A nanobody against a Carnobacteriaceae thioredoxin

This site on a Carnobacteriaceae thioredoxin posed a mixed chemical problem: greasy side chains, mostly on helices, lay among charged groups and polar loops. A nanobody had to cover the former without stranding the latter away from water. All structures and binding effects here were computed rather than measured, and may be mistaken.

Target sequence: MKKITKLLTIFSFFLILAACQQNHQVSQAIQEINIEQVDTLPENSIVLFGKASCSACQKAKPILETVLKQENKTMYYLNFDKYTDDKYADKVSDILSTYNFSSVPTVVKIAGNHTAKETLKPSDLKQENITEVFKTFIK

Starting nanobody: QVQLVESGGGLVQPGRSLRLSCAASGYNFSNSEVAWYRQAPGKQRELVASIDNDGRTNYADSVKGRFTISRDNGKNTVYLQMNSLKPEDTAVYYCNVGIFDYWGQGTQVTVSS

Predicted complex (target, then binder):
Amino acid sequence: MKKITKLLTIFSFFLILAACQQNHQVSQAIQEINIEQVDTLPENSIVLFGKASCSACQKAKPILETVLKQENKTMYYLNFDKYTDDKYADKVSDILSTYNFSSVPTVVKIAGNHTAKETLKPSDLKQENITEVFKTFIK
Amino acid sequence: QVQLVESGGGLVQPGRSLRLSCAASGYNFSNSEVAWYRQAPGKQRELVASIDNDGRTNYADSVKGRFTISRDNGKNTVYLQMNSLKPEDTAVYYCNVGIFDYWGQGTQVTVSS
Repeated sequence: MKKITKLLTIFSFFLILAACQQNHQVSQAIQEINIEQVDTLPENSIVLFGKASCSACQKAKPILETVLKQENKTMYYLNFDKYTDDKYADKVSDILSTYNFSSVPTVVKIAGNHTAKETLKPSDLKQENITEVFKTFIK
Repeated sequence: QVQLVESGGGLVQPGRSLRLSCAASGYNFSNSEVAWYRQAPGKQRELVASIDNDGRTNYADSVKGRFTISRDNGKNTVYLQMNSLKPEDTAVYYCNVGIFDYWGQGTQVTVSS
């Protein structure tokens, strides 16, 4: 009797944790990463390089998120606002050189040799047809 | 120790020219977009010109044809050539590396008859 009751209590607790993880997964169409993780991303990963303080990024990001949810896809996000300390200057410069961009927002599809296979530049992300552009990009 | 230092501002008559410089130390500009912004008293800070790592430029409509942004990556310096200056160009001019959101102290440009 007591053992069965403990098992049911433990099972109920695991169901609560599973529900929390599922809600967290549903809300994670965009996964923010730290700067050290960029070089570990697999080929064909989609990365938004941006700044939370950038108005163009603020306009583009929700539209991209909507497309990702519709297409059941995930994108990584690097927020350069978190890396303005001088100790990051070399690493930020390396990322710009490696993926060949100089401004934000920029969306990159990663190649297997740690370069950009495809890129959406800030001008691409300001277009009225950004939804169609991004749908094609993530396919 | 990243520092941006603007220079070349001053008082000039309308129709004259100035050349602003932005020199960086502790950071290599060559892979970054660099921009000039200006702020007149009581106004919001506005973009004047930008230059990306490939040398592509962008200008505010109010300065197109009069101002030229350029870069010398060997000197780690970005320039703003300002021709045909007008009183409306009076402002503090700031150099900015947008990725870092780092700003120099600014240089005053005053265009007065």

Numbering ran sequentially along each chain, not by an antibody scheme. Replacements were always in the binder.

Mutant 1. The replacements were S to R at position 32, D to G at position 52 and D to K at position 101. S32 had grazed target L96 and S102, D52 target S102, and D101 target K51. The prediction was for far less avid binding than with the starting design. No reliable complex emerged. Added bulk, a loosened CDR2 or a lysine facing K51 could each have contributed.

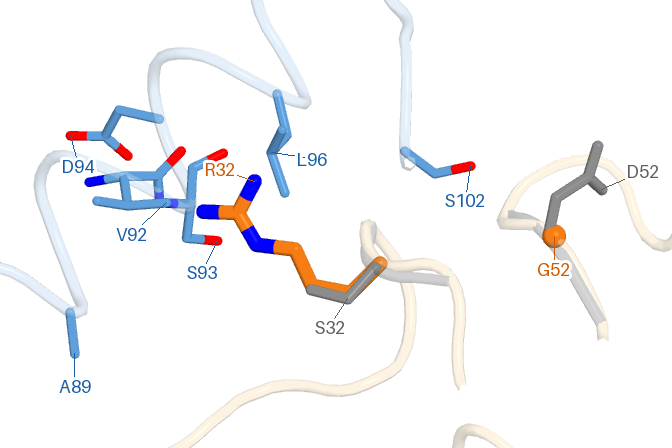
S to R at position 32 and D to G at position 52, overlaid on the earlier pose near target S93, L96 and S102, with old side chains gray, new ones orange and target residues blue. Only one of the repeated predictions is pictured each time, with dashes for its possible hydrogen bonds; the description keeps to bonds found in a majority of the models.

Mutant 2. CDR3 received D to S at position 101 and Y to R at position 102. D101 had lain at the edge of target K51, while Y102 had no persistent partner. Predicted binding was judged far worse than the start's. The model found no dependable placement, perhaps because the loop had become more positive beside a lysine.

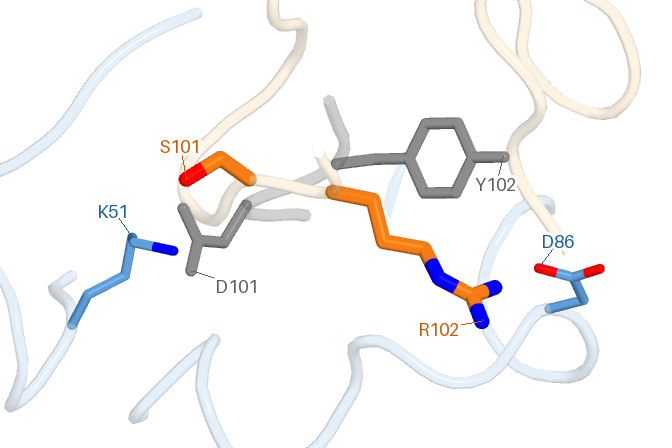
D to S at position 101 and Y to R at position 102, overlaid on the earlier pose near target K51 and D86.

Mutant 3. This paired I to T at position 99 with F to H at position 100. I99 had rested on target F80, L96 and S103, its backbone hydrogen-bonded to K51, and F100 had covered target A89 and V92. One would expect much weaker binding than from the start. The binding mode became uncertain, plausibly because both new side chains brought polar atoms to a greasy patch.

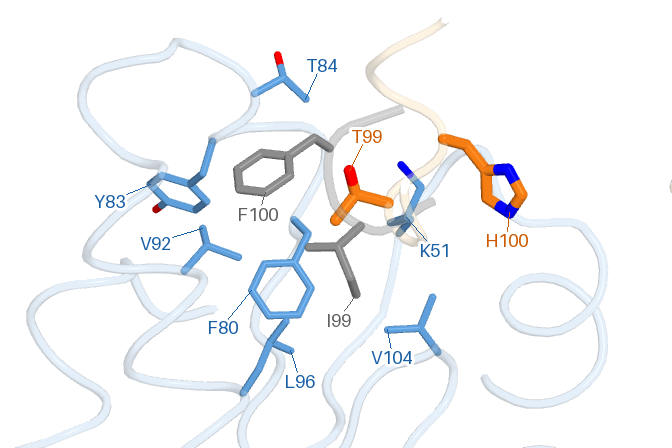
I to T at position 99 and F to H at position 100, overlaid on the earlier pose near target F80, V92 and L96.

Mutant 4. The replacements were N to D at position 53 and F to Y at position 100. N53, in CDR2, had hydrogen-bonded to target S102 through both side chain and backbone; F100 had lain against target A89 and V92. The mutant was predicted to stick far worse than the start, and no convincing arrangement was found. Aspartate lacked the amide's hydrogen-bond donor and tyrosine added a hydroxyl, either of which might have been costly.

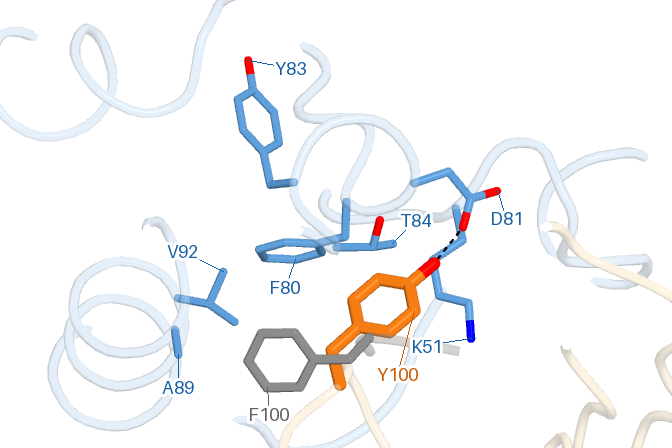
F to Y at position 100, with target F80, Y83, A89 and V92.

Mutant 5. F to W at position 100 altered only the ring covering target A89 and V92. The computed result was a large loss of binding relative to the start. With no trustworthy complex to inspect, the simplest inference was that the indole was too big.

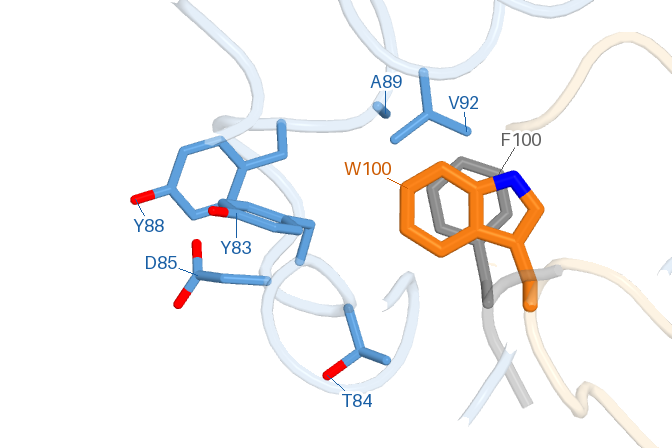
F to W at position 100, with target Y83, A89 and V92.

Mutant 6. I to V at position 99 took one carbon from the side chain touching target F80, L96 and S103. This binder was expected to bind less avidly than the start. V99 still met F80 and L96 but lost S103 and the backbone bond to K51, suggesting a looser fit in this loop.

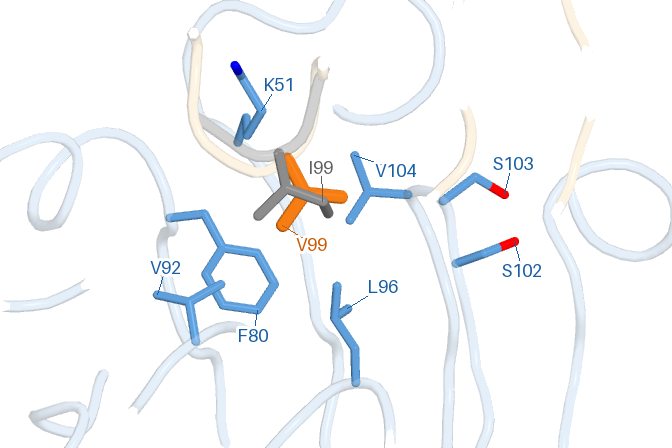
I to V at position 99, with target K51, F80, L96 and S103.

Mutant 7. I to T at position 99 changed the same contact with target F80, L96 and S103. Its predicted binding was judged far worse than the start's, and it had no credible docked position. Threonine is about valine's size, so its hydroxyl probably explained the steeper fall. This replacement alone could have accounted for mutant 3.

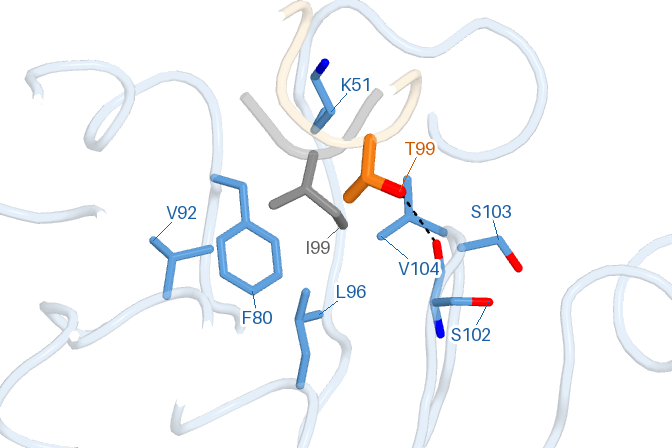
I to T at position 99, with target F80, V92 and L96.

Mutant 8. The replacements were Y to T at position 27, G to P at position 98 and I to V at position 99. Y27, in CDR1, had only brushed target A89, S93 and L96. The backbones of G98 and I99 had bonded to target K51, with I99 also on F80, L96 and S103. One would expect much tighter binding than from the start, and this became the best design so far. T27 settled on target A89 and hydrogen-bonded to D90, P98 kept the K51 bond, and V99 retained the three packing partners. The backbone of binder N28 gained a bond to target S93, and binder F100 reached S93 and L96. Since V99 alone had been unfavorable, the gain presumably depended on a closer-seated CDR1, a proline-stiffened CDR3, or both.

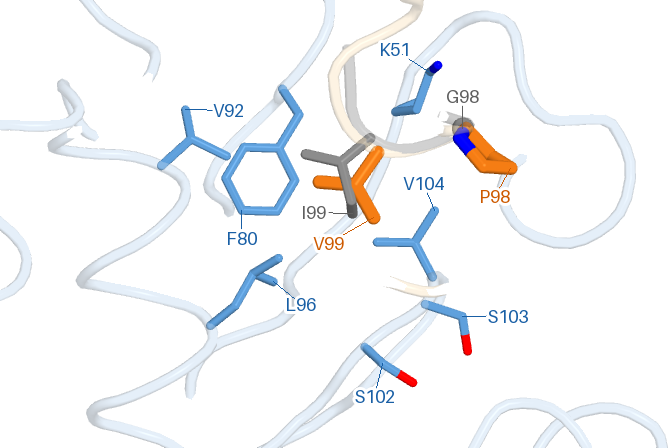
I to V at position 99 and G to P at position 98, with target K51, F80, L96 and S103.

Mutant 9. This combined D to E at position 52 with F to V at position 100. D52 had scarcely reached target S102, whereas F100 had spanned target A89, V92, S93 and L96. The mutant was predicted to stick better than mutant 8 and was carried forward. E52 hydrogen-bonded to target S102 and S103, and binder N53 gained a backbone bond to S102. V100 touched only target V92, V99 left L96 and S103, and binder Y102 lost a bond to target D86. Glutamate's longer reach may have outweighed the lost packing, though neither replacement was tested alone.

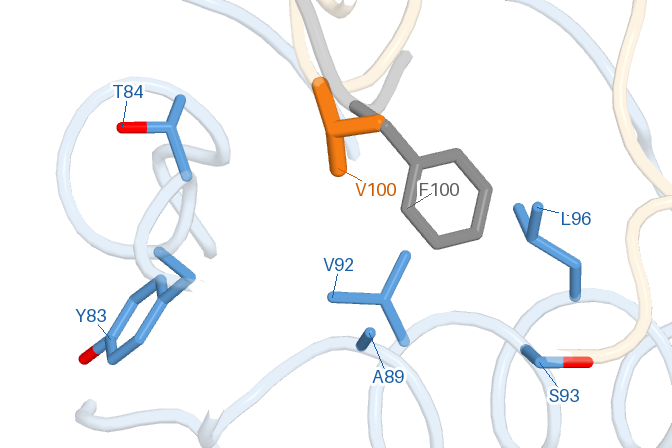
F to V at position 100, with target A89, V92, S93 and L96.

Mutant 10. The replacements were E to Y at position 52 and D to A at position 101. E52 had bonded to target S102 and S103, and D101 had skimmed target K51. Modelled binding showed a large loss relative to mutant 9. Y52 leaned on S103 without either hydrogen bond, and A101 stayed marginal. Losing the serine bonds, or the negative charge near K51, was a likely cost.

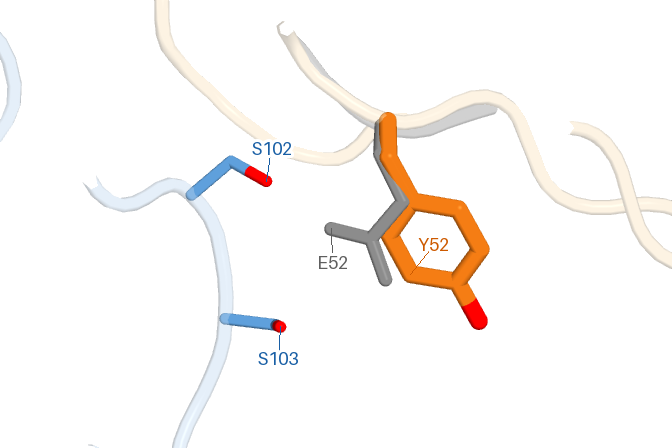
E to Y at position 52, with target S102 and S103.

Mutant 11. S to A at position 32 removed a CDR1 hydroxyl that had just grazed target L96 and S102. This binder was expected to bind more avidly than mutant 9, and it became the best design so far. The contacts were unchanged and did not explain the gain; a methyl may simply have been easier to bury beside leucine.

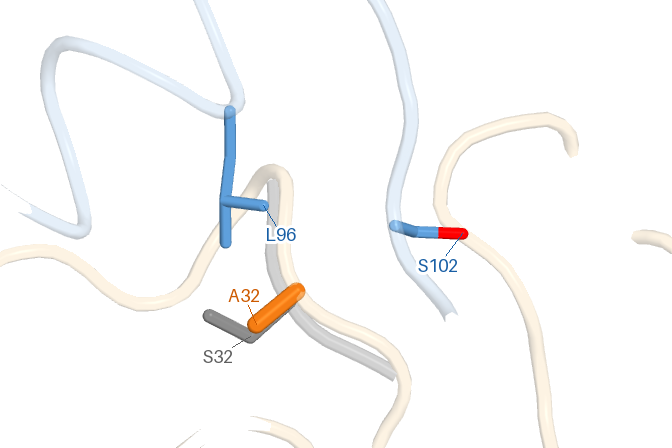
S to A at position 32, with target L96 and S102.

Mutant 12. The replacements were N to Q at position 31, N to D at position 53 and Y to L at position 102. N31 had lain on target L96 and S97, bonding to the L96 backbone, and N53 had bonded to target N100 and S102. Y102, in the current model, had packed on target T84 and bonded to its backbone and to D86. Predicted binding was judged far worse than that of mutant 11. Q31 kept the packing but lost its bond, D53 retained only a side-chain bond and packing with S102, and L102 had no stable partner. The penalty was probably spread across these losses.

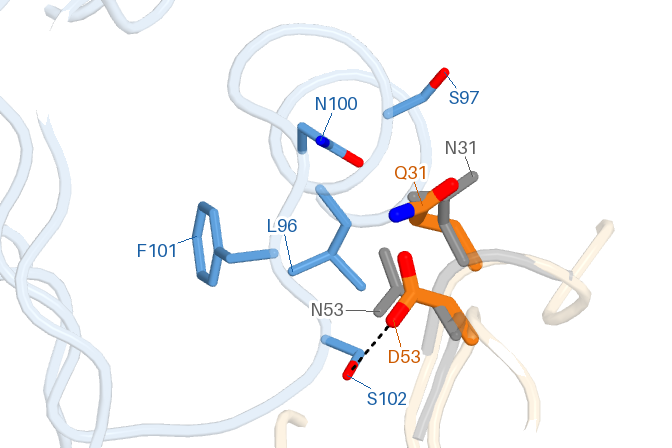
N to Q at position 31 and N to D at position 53, with target L96, S97, N100 and S102.

Mutant 13. This paired T to I at position 27 with E to Q at position 52. T27 had engaged target A89 and D90, and E52 target S102 and S103. One would expect much weaker binding than from the best design so far. Q52 preserved both serine bonds, but I27 merely brushed target S93, and binder N28 lost its bond there. That pointed toward the missing threonine hydroxyl, without excluding a role for the charge at position 52.

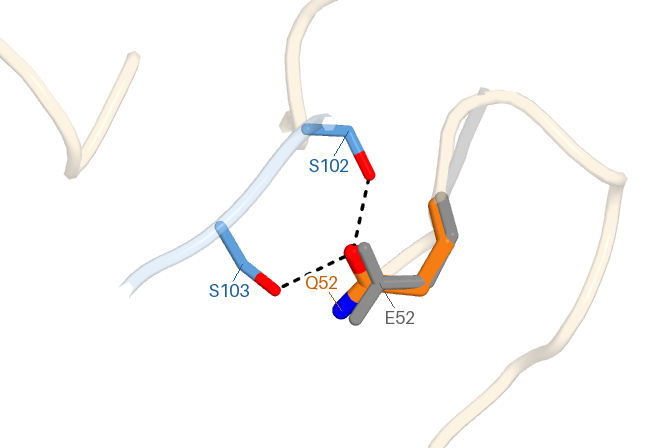
E to Q at position 52, with target S102 and S103.

Mutant 14. The replacements were V to L at position 99 and Y to T at position 102. V99 had touched target F80, and Y102 target T84 and D86. The mutant was predicted to stick far worse than the best design so far. L99 reached target F80, L96 and V104 and made a backbone bond to K51, while T102 held nothing steadily. The extra contacts may not have repaid the loss of tyrosine, or leucine may have strained the loop.

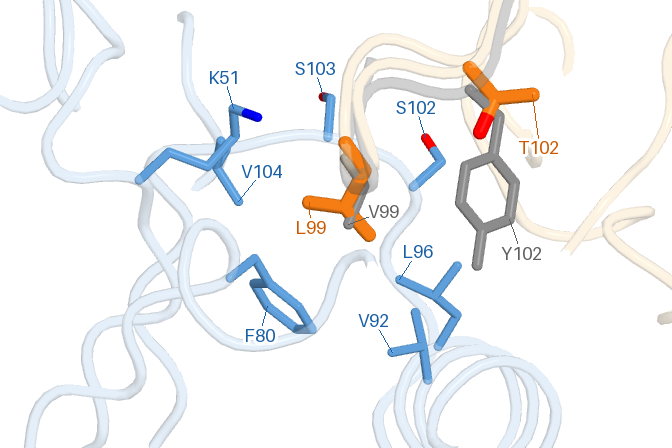
V to L at position 99 and Y to T at position 102, with target K51, F80, L96 and V104.

Mutant 15. This combined N to D at position 31 with V to F at position 100. N31 had engaged target L96 and S97, and V100 target V92. The computed outcome was a large loss of binding relative to the best design so far. D31 disengaged and F100 packed on L96 instead of V92. Binder N53 lost target N100, and binder Y102 lost target T84. Phenylalanine had been accommodated earlier, which cast suspicion on aspartate, unable to donate a hydrogen bond to a backbone carbonyl.

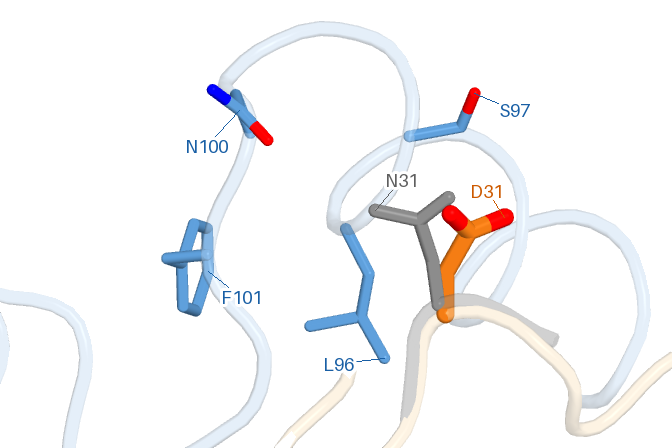
N to D at position 31, with target L96 and S97.

Mutant 16. The replacements were A to P at position 32, N to Q at position 53 and D to E at position 101. A32 had grazed target L96 and S102, N53 had bonded to target N100 and S102, and D101 had skimmed target K51. This binder was expected to bind far less avidly than the best design so far. P32 remained peripheral, and E101 formed a salt bridge with K51. Q53 kept the backbone bond to S102 but traded its other bonds for one to the backbone of target F101. Binder T27 left target A89 and binder Y102 left target T84, suggesting a shift that the salt bridge could not offset.

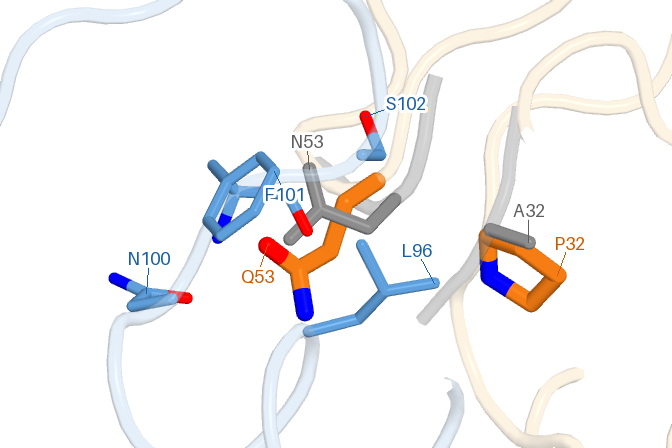
N to Q at position 53 and A to P at position 32, with target L96, N100, F101 and S102.

Mutant 17. This paired E to Y at position 33 with V to Q at position 99. E33 had lain on target S102 and S103, joined backbone to backbone with S102, and V99 had touched target F80. Predicted binding was judged far worse than that of the best design so far, with no reliable complex. A polar group at position 99 fitted the pattern seen with threonine, although tyrosine might also have crowded the serines.

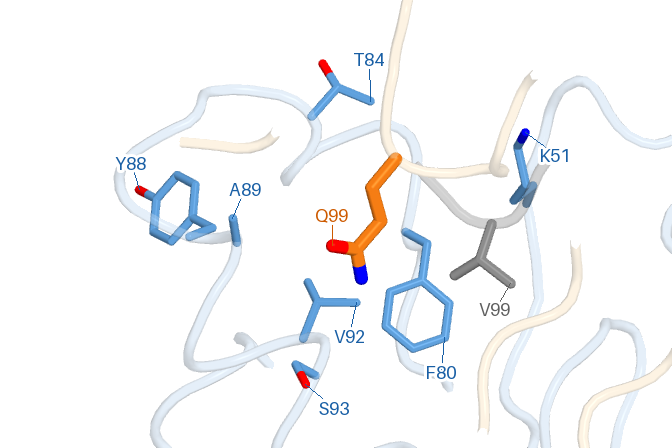
V to Q at position 99, overlaid on the earlier pose near target K51, F80 and V92.

Mutant 18. The replacements were A to V at position 32 and R to Y at position 56. A32 had lightly met target L96 and S102, and R56 had sat near the like charge of target K121. One would expect much weaker binding than from the best design so far. Y56 found no lasting partner, V32 packed on L96, and binder N31 gained a bond to target S93. However, binder T27 lost target A89 and D90, and binder N28 lost S93. Valine may have wedged CDR1 out of place.

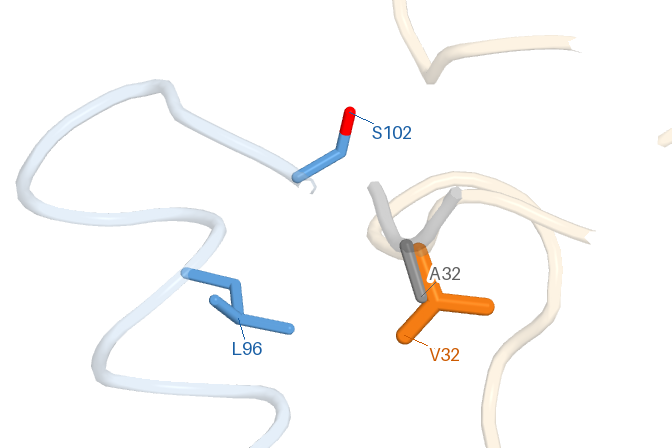
A to V at position 32, with target L96 and S102.

Mutant 11 was the best design overall, with a confidently modelled interface and far better predicted binding than the start. It carried T27, A32, E52, P98, V99 and V100.

Final sequence: QVQLVESGGGLVQPGRSLRLSCAASGTNFSNAEVAWYRQAPGKQRELVASIENDGRTNYADSVKGRFTISRDNGKNTVYLQMNSLKPEDTAVYYCNVPVVDYWGQGTQVTVSS

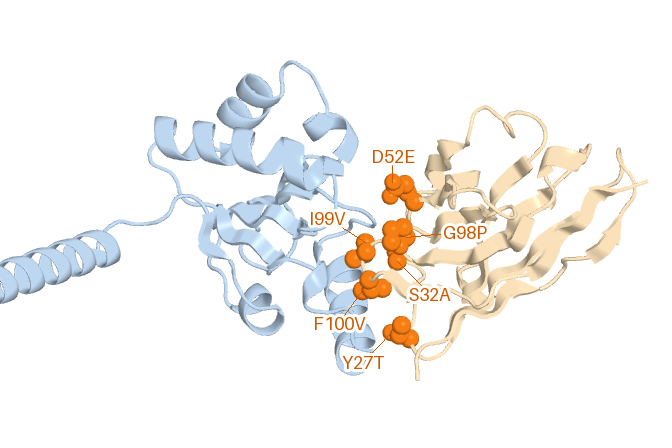
The whole final complex, with the target pale blue, the binder pale orange and side chains that differ from the start as orange spheres.

The predictions favored a compact nonpolar center: binder V99 on target F80 and V100 on V92, following P98, whose backbone bonded to K51. Alanine was preferred to serine at binder position 32, beside target L96. Around this center they favored hydrogen-bonding side chains of suitable reach: binder T27 for target D90, N31 for the L96 backbone, E52 for S102 and S103, N53 for N100 and S102, and Y102 for T84 and D86. Backbone bonds from binder V2, N28 and E33 to target D86, S93 and S102, respectively, completed the interface.

The predictions disfavored threonine at binder position 99 and tryptophan at position 100, each tested alone. On evidence from combined replacements only, they also argued against larger residues at position 32, added positive charge in CDR3, and replacing T27, N31, N53 or Y102.